The target is the phosphonate metabolism transcriptional regulator PhnF from Streptosporangiaceae.

Target sequence: MVEIKAPVSRWKQVADYLREQILTGAFPSGQPLPSEQQLADEFGLSRPTIRQAINELKSEGLVEVKRPRGTFVRSPYARPSQTEERGLTHDADGRYADAGDIAWRDLGDPDFYREDATVTHTELLGIPAGEPMLVRATVQIAGDARRSHKLIMPFSVATETPWADDPRLPEPGDLYAHFEASAKGLHWTEHVRARMPMPDEAAALNLLPGTPLLQVTRITHAGKTPVVMEEIAVRGDALEVSYPLPLHKTRATK

Starting minibinder: MKLTDEEVLELVRRAIGPDTPFNERLARAAIKRAGGDPEAAIAIFKRWLELPSLDEFRRRRRRR

Predicted complex (target, then binder):
């Protein structure tokens, strides 16, 4: 049985129209919408009605209000302005460095703390649940993108390193250099997932409500031993990551 | 006359006192680093405890 629907409210009709313009690209991502007054004039409606429509789009994550500059489009289908190729290479000094060309810079000083391993750490690092770990945490910026970076080393690994005596972990390059000196090369794996931020992450990354994170988790392997984990989280619409996919070697005989 | 790891663990436990929750995994890691020497193990353990735990770190951030 078809049910006859009541007429849609005026603010909802405005929201539906603007949503369509955003999703089709008629209002491009990163560009301002017309002002509330301009929209009110164009639609012949009150500013509070227009504001209600804008608030709905804001709650859906389709616009961002940046006072006093205005209301800006955030299309979830627009490609981010930055793509980071994931991987490692050697820099001019022969040290391991990230292959991508985005120059991330630290925002302020790192935080240092200890954390007990959770299920994810147990699985990826091959350590028991509750294993204590050293953490170095930073927030980094490149252009308009912000990311968190957590550098994590289990204490069981740390006891064989100089950081047992000074548990404030250095930048990743120094850790890579240390483990390379004691092993024949390093190799890495990365795990990529979407997730929702914790409240402290939302504050640190200046996230709007309902904004998912793209998380990249890198494991550094010295031989068969996972020695370092890096957790990188960035606003899900701010960065695209890409991977070269090498051809895998022939699988071992069963 | 070397002490056993269990004897050193007890000395580490006594050195931090009853008001600090005892993290046995952390203490055993400190003992291993110290090569079983009780004074070195206590010093290392106390140095590692100077880092805040994750919960302590989050409490400090919530105050701000």
């Amino acid at each position: 049985m078809v049910e006859i629907k009541a007429p849609v409210s005026r603010w909802k009709q405005v929201a539906d129209y603007l949503r369509e313009q955003i999703l089709t690209g008629a209002f491009p991502s990163g560009q301002p919408l017309p002002s509330e007054q301009q929209l009110a004039d164009e639609f012949g409606l009150s500013r509070p009605t227009i504001r209600q429509a804008i608030n709905e789009l804001k709650s859906e994550g389709l616009v961002e209000v940046k006072r006093p500059r205005g209301t800006f489009v955030r299309s979830p289908y627009a490609r981010p302005s930055q793509t980071e190729e994931r991987g490692l290479t050697h820099d001019a000094d022969g040290r391991y460095a990230d292959a991508g060309d985005i120059a991330w810079r630290d925002l302020g000083d790192p935080d240092f703390y200890r954390e007990d391993a959770t299920v994810t750490h147990t699985e990826l690092l091959g350590i028991p649940a509750g294993e204590p770990m050293l953490v170095r945490a930073t927030v980094q910026i490149a252009g308009d993108a912000r990311r968190s970076h957590k550098l994590i080393m289990p204490f069981s690994v740390a006891t064989e390193t100089p950081w047992a005596d000074d548990p404030r972990l250095p930048e990743p390059g120094d850790l890579y250099a240390h483990f390379e000196a004691s092993a024949k090369g390093l190799h890495w794996t990365e795990h990529v997932r979407a997730r929702m931020p914790m409240p402290d992450e939302a504050a640190a990354l200046n996230l709007l409500p309902g904004t998912p994170l793209l998380q990249v988790t890198r494991i550094t392997h010295a031989g068969k031993t996972p020695v370092v984990m890096e957790e990188i989280a960035v606003r899900g619409d701010a960065l695209e990551v890409s991977y070269p996919l090498p051809l895998h070697k022939t699988r071992a005989t069963k | 006359m070397k002490l056993t790891d269990e004897e050193v663990l007890e000395l580490v436990r006594r050195a931090i006192g009853p008001d600090t929750p005892f993290n046995e995994r952390l203490a055993r890691a400190a003992i291993k680093r110290a090569g079983g020497d009780p004074e070195a193990a206590i010093a290392i353990f106390k140095r590692w405890l100077e880092l805040p735990s994750l919960d302590e770190f989050r409490r400090r951030r919530r105050r701000r």

All structures and binding effects described here are computed predictions; none has been measured.

## Position 61

What does R61→M do in the binder's fourth helix?

Prediction: The change is neutral, so the starting design remains the incumbent. Arginine only grazes target D200 and A204, and methionine finds no lasting contact, suggesting little is at stake.

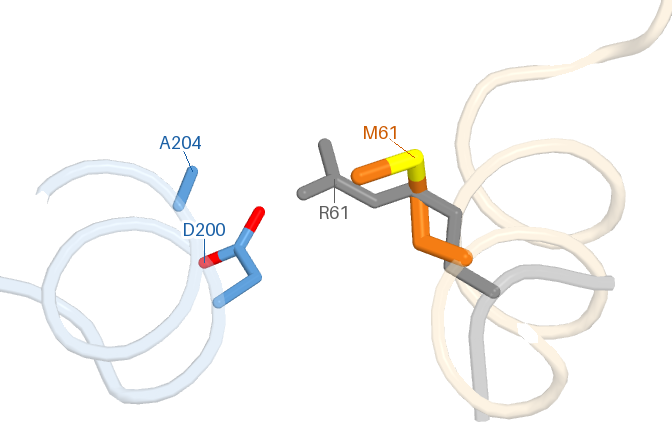
R61→M near target D200 and A204, with the old side chain gray, the new one orange and target residues blue. Dashes in these pictures mark polar contacts in a single prediction; the description keeps to bonds found in a majority of the models.

## Positions 25, 51 and 53

How do R25→Y, L51→F and S53→Y fare together?

Prediction: They are strongly deleterious, and the variant cannot be placed reliably. In the incumbent, R25 rests on target P132, and loop residue L51 on target F112, Y113, R114 and P167. Three new aromatic rings may crowd the interface, but their effects cannot be separated.

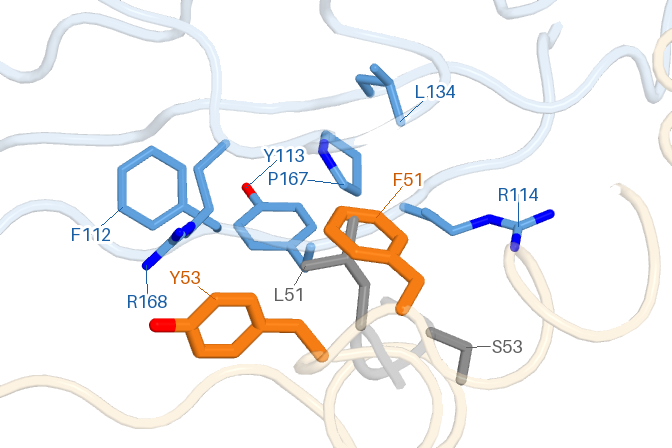
L51→F and S53→Y beside target F112, Y113, R114 and P167.

## Positions 33, 47 and 52

What about combining R33→S, R47→L and P52→Q?

Prediction: Binding is far less likely, by the model, with no dependable bound arrangement. The incumbent's R33 forms a salt bridge with target D165, while its R47 and P52 lie against target P167 and Y113. Disturbing any of these could be responsible.

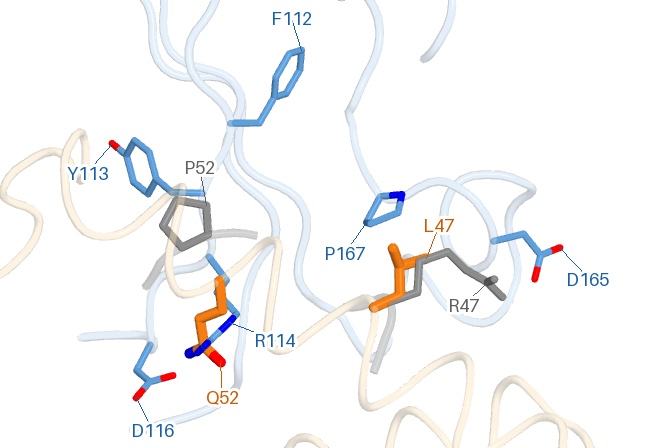
R47→L and P52→Q, overlaid on the earlier pose, near target Y113 and P167.

## Position 44

Does I44→L in the binder's third helix matter?

Prediction: It is neutral. Both isomers merely brush target A164, and leucine's added touch on target D165 is faint.

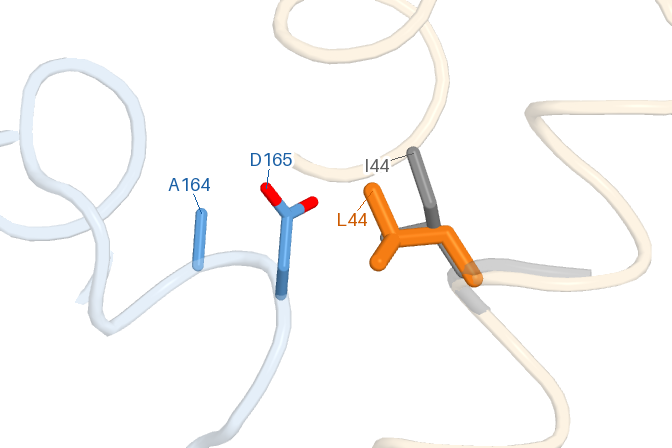
I44→L beside target A164 and D165.

## Position 58

What follows from R58→P in the fourth helix?

Prediction: The variant is less likely to bind. The salt bridge to target D200 disappears, and proline, lacking a backbone amide hydrogen, may also disrupt the helix.

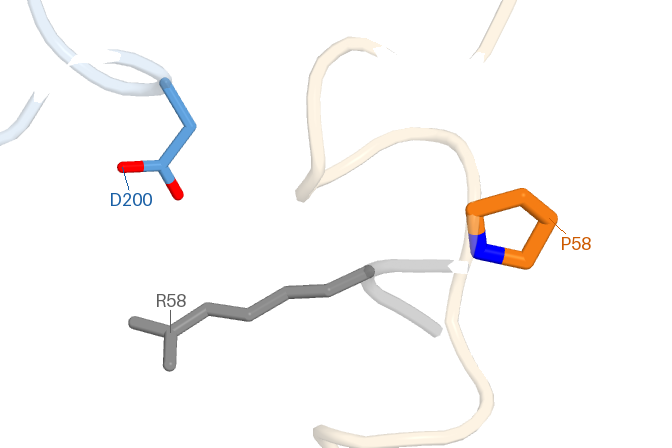
R58→P near target D200.

## Position 48

How does W48→V in the third helix fare?

Prediction: It is beneficial, and the variant becomes the incumbent. Valine gives up tryptophan's packing and hydrogen bond with target A164 but still meets target F155 and P167. The smaller side chain may let the binder settle closer, since its R25, I44 and L49 now reach target P128, F155 and R114, respectively.

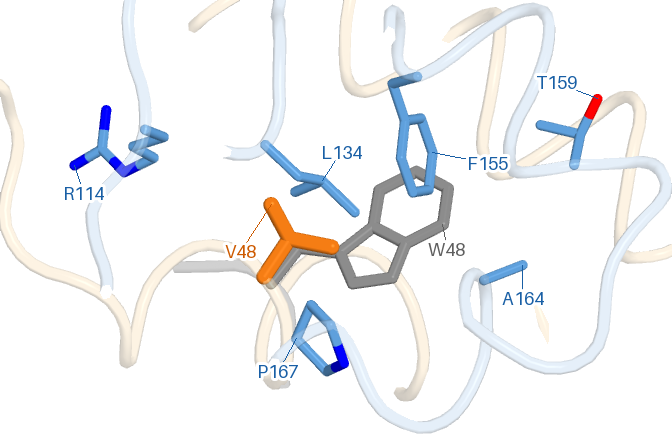
W48→V among target F155, A164 and P167.

## Position 54

What happens with L54→A in the fourth helix?

Prediction: Binding becomes more likely, and the change is kept. Alanine preserves the packing against target Y113 and E115 and the backbone hydrogen bond with target R114. Binder N23 gains a hydrogen bond to target D116, while binder R58 loses its salt bridge to target D200. These mixed shifts do not clearly explain the gain.

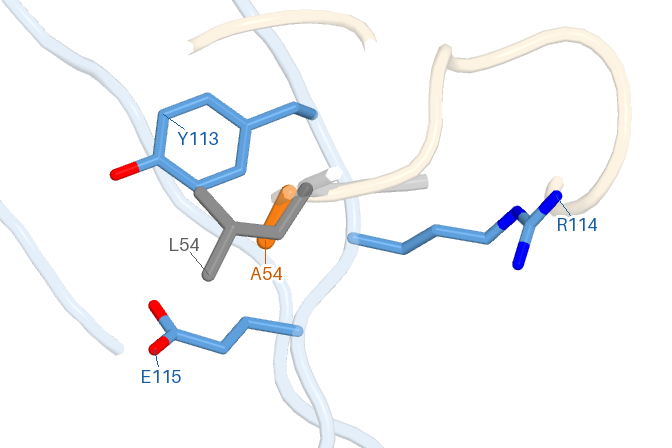
L54→A beside target Y113, R114 and E115.

## Position 26

What is the effect of L26→I in the second helix?

Prediction: It is deleterious. Both residues contact target P132 and F155, but binder N23, I44 and L49 each lose a contact. Isoleucine branches nearer the backbone, which may alter how the helix sits.

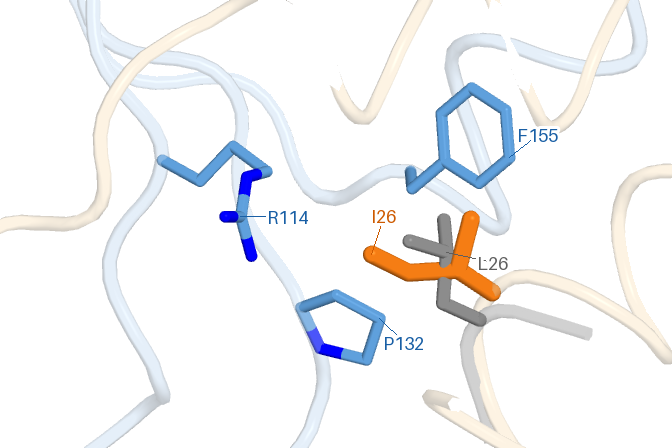
L26→I against target P132 and F155.

## Positions 20, 25 and 29

What do T20→V, R25→M and A29→L do together?

Prediction: This variant is more likely to bind and takes over as incumbent. In the second helix, L29 extends alanine's contact with target F155 to E131 and S156. Binder M25 keeps target P128 and trades P132 for G130 and E131, while loop position 20 makes no stable contact either way. Broader packing may help, though no single change can be credited.

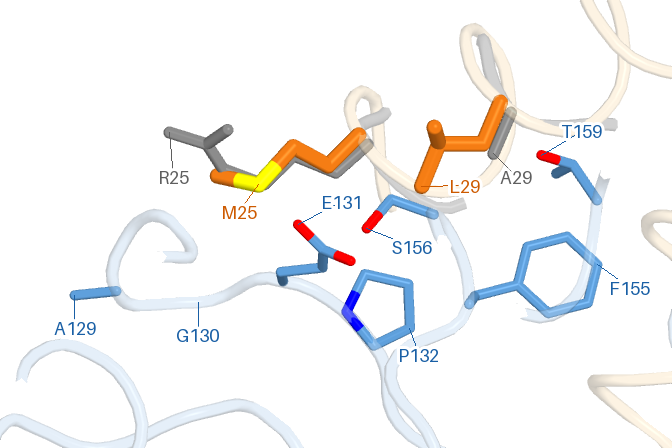
R25→M and A29→L near target G130, E131, F155 and S156.

## Position 49

Does L49→W in the third helix make a difference?

Prediction: The effect is neutral, and leucine stays. Either residue lies against target R114 and hydrogen-bonds to it through the binder's backbone, so the large ring apparently adds little.

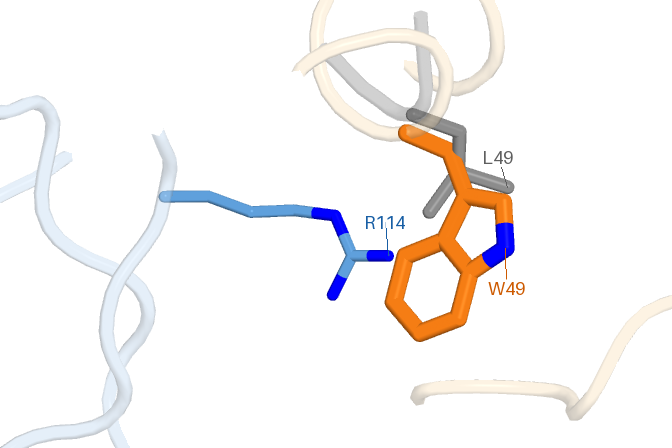
L49→W beside target R114.

## Position 44 again

How does the incumbent respond to I44→Y?

Prediction: Binding is much less likely. Isoleucine by now packs against target F155, whereas tyrosine only skims target D165. Its bulky, polar-tipped ring probably fits poorly in this nonpolar spot.

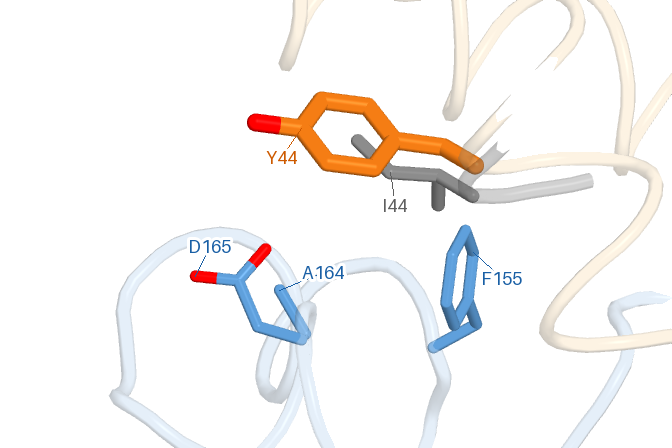
I44→Y near target F155, A164 and D165.

## Positions 33, 51 and 61

What comes of R33→M, L51→P and R61→K?

Prediction: The combination is strongly deleterious, yielding no trustworthy complex. Methionine cannot reproduce R33's salt bridge with target D165 or its hydrogen bonds to the target backbone at T159 and T161. Proline may also distort the binder's loop, and lysine may weaken the pairing with target D200, so the cause remains open.

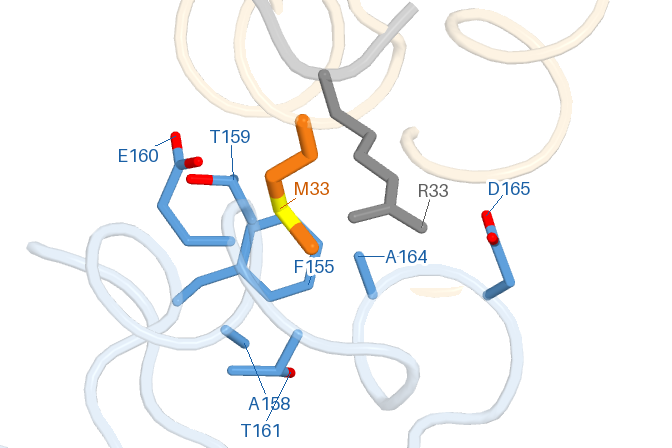
R33→M, overlaid on the earlier pose, near target T159, T161 and D165.

## Position 64

What does R64→K do at the binder's C-terminus?

Prediction: Binding is about equally likely, and arginine stays. A salt bridge to target D111 is lost, perhaps cheaply because chain ends are mobile and binder R60 also pairs with that aspartate.

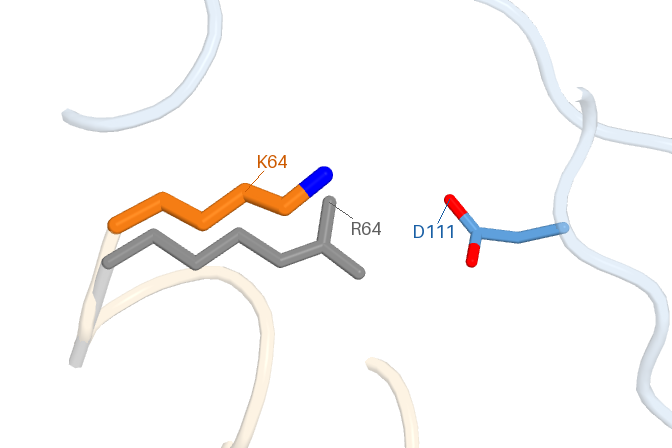
R64→K near target D111.

## Position 29

What if the second helix carries L29→K?

Prediction: The change is strongly deleterious. Lysine still reaches target F155 and S156, exchanging E131 for T159. The likely cost is placing a charge where leucine covers the target's aromatic ring.

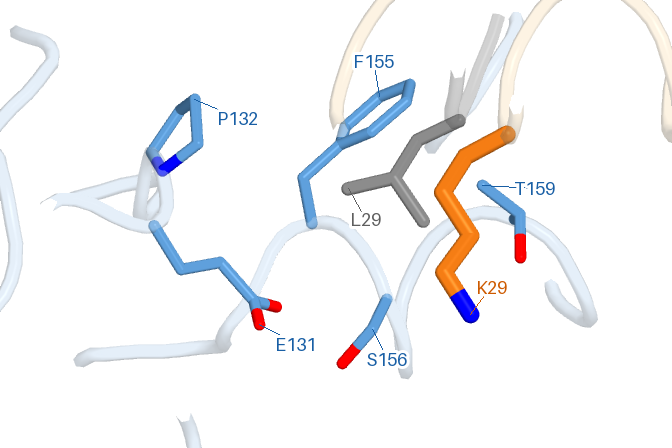
L29→K among target E131, F155, S156 and T159.

## Positions 51, 58 and 60

How do L51→D, R58→F and R60→N fare?

Prediction: The variant is far less likely to bind and has no reliable placement. Aspartate brings charge to leucine's site by target F112 and P167, while the other changes remove arginines paired with target E115 and D111. Any of these may contribute.

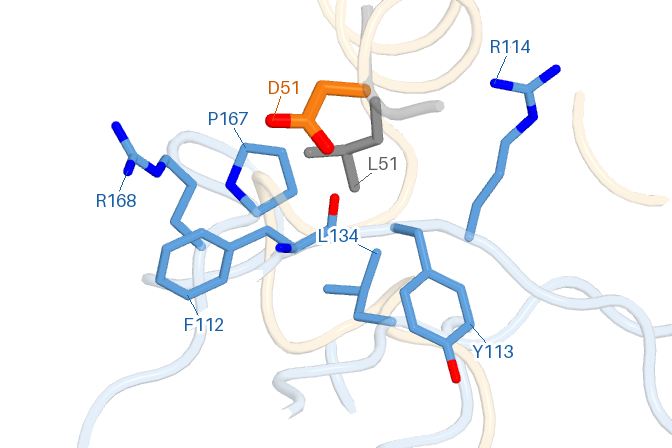
L51→D, overlaid on the earlier pose, near target F112, R114 and P167.

## Position 51

What does L51→I do alone?

Prediction: It is deleterious. Isoleucine touches the same target residues, yet binder L49 loses its packing against target R114, and binder A54 and R58 lose contacts with target E115. Side-chain shape in this loop seems to position the flanking helices.

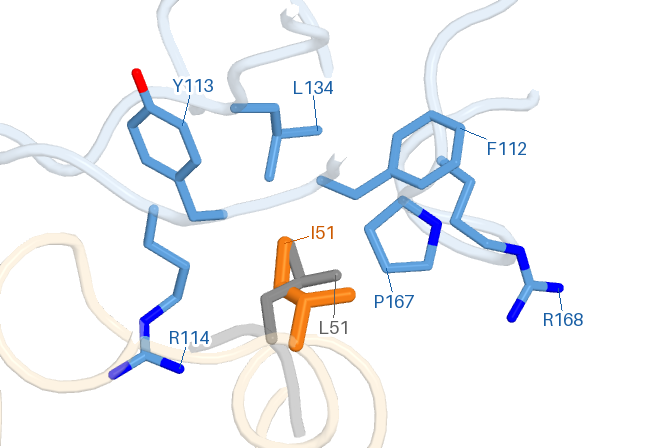
L51→I among target F112, Y113, R114 and P167.

## Position 54 again

What happens when A54→L restores the original residue?

Prediction: The change is neutral, so alanine is retained. Contacts with target Y113, R114 and E115 persist, while binder R58 switches its salt bridge from target E115 to D200. Alanine's earlier advantage may depend on the surrounding sequence.

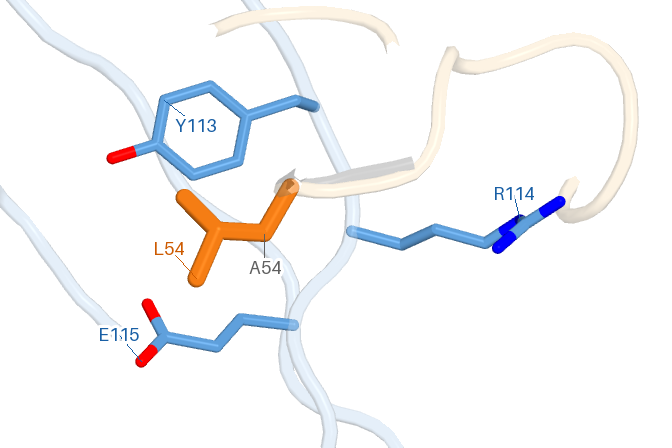
A54→L beside target Y113, R114 and E115.

## Position 48 again

What is the effect of V48→E?

Prediction: Binding becomes far less likely, and no convincing complex emerges. Valine sits against target F155, where burying glutamate's charge would probably be costly.

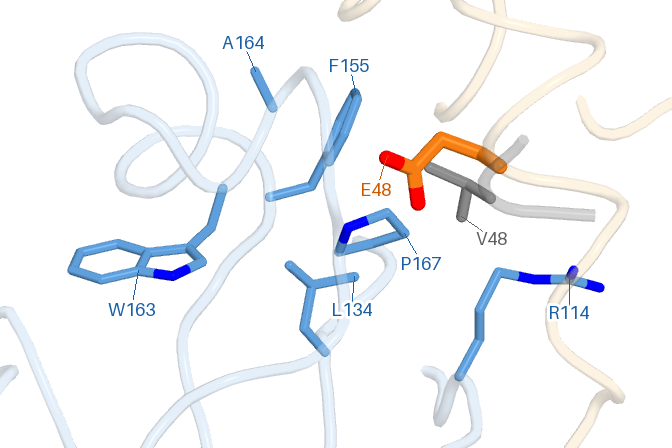
V48→E near target L134, F155 and P167.

## The resulting design

The best design carries T20→V, R25→M, A29→L, W48→V and L54→A. By the model, it is far more likely to bind than the start, and its interface is predicted with confidence.

Final sequence: MKLTDEEVLELVRRAIGPDVPFNEMLARLAIKRAGGDPEAAIAIFKRVLELPSADEFRRRRRRR

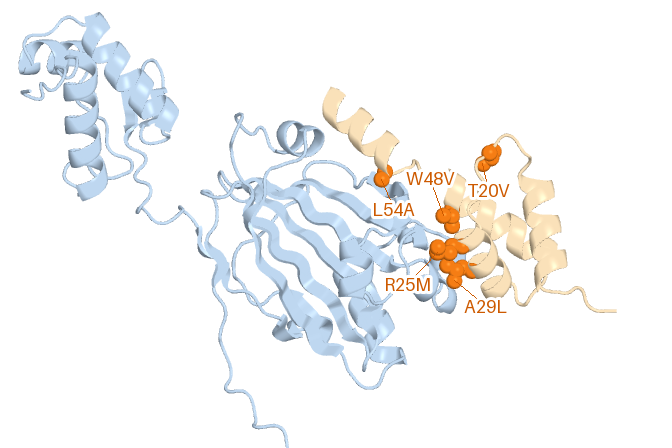
The final complex, with the target pale blue, the binder pale orange and side chains that differ from the start as orange spheres.

## What does this target want from a binder?

The predictions favor aliphatic side chains around target F155, supplied by binder L26, L29, I44 and V48. Fit matters: valine is preferred to tryptophan at 48, and leucine to isoleucine at 26. Along the target strand from F112 to E115, they favor leucine at binder position 51, within a stretch whose backbone hydrogen-bonds to target R114. Position 54 accepts alanine or leucine in the final design.

Binder R33 links to target T159, T161 and D165, though its contribution is never isolated. Arginines near the binder's C-terminus meet target D111, E115 and D200, but the salt bridge from R64 appears dispensable.

The predictions argue against charge at binder positions 29 and 48, tyrosine at 44, isoleucine at 51 and proline at 58.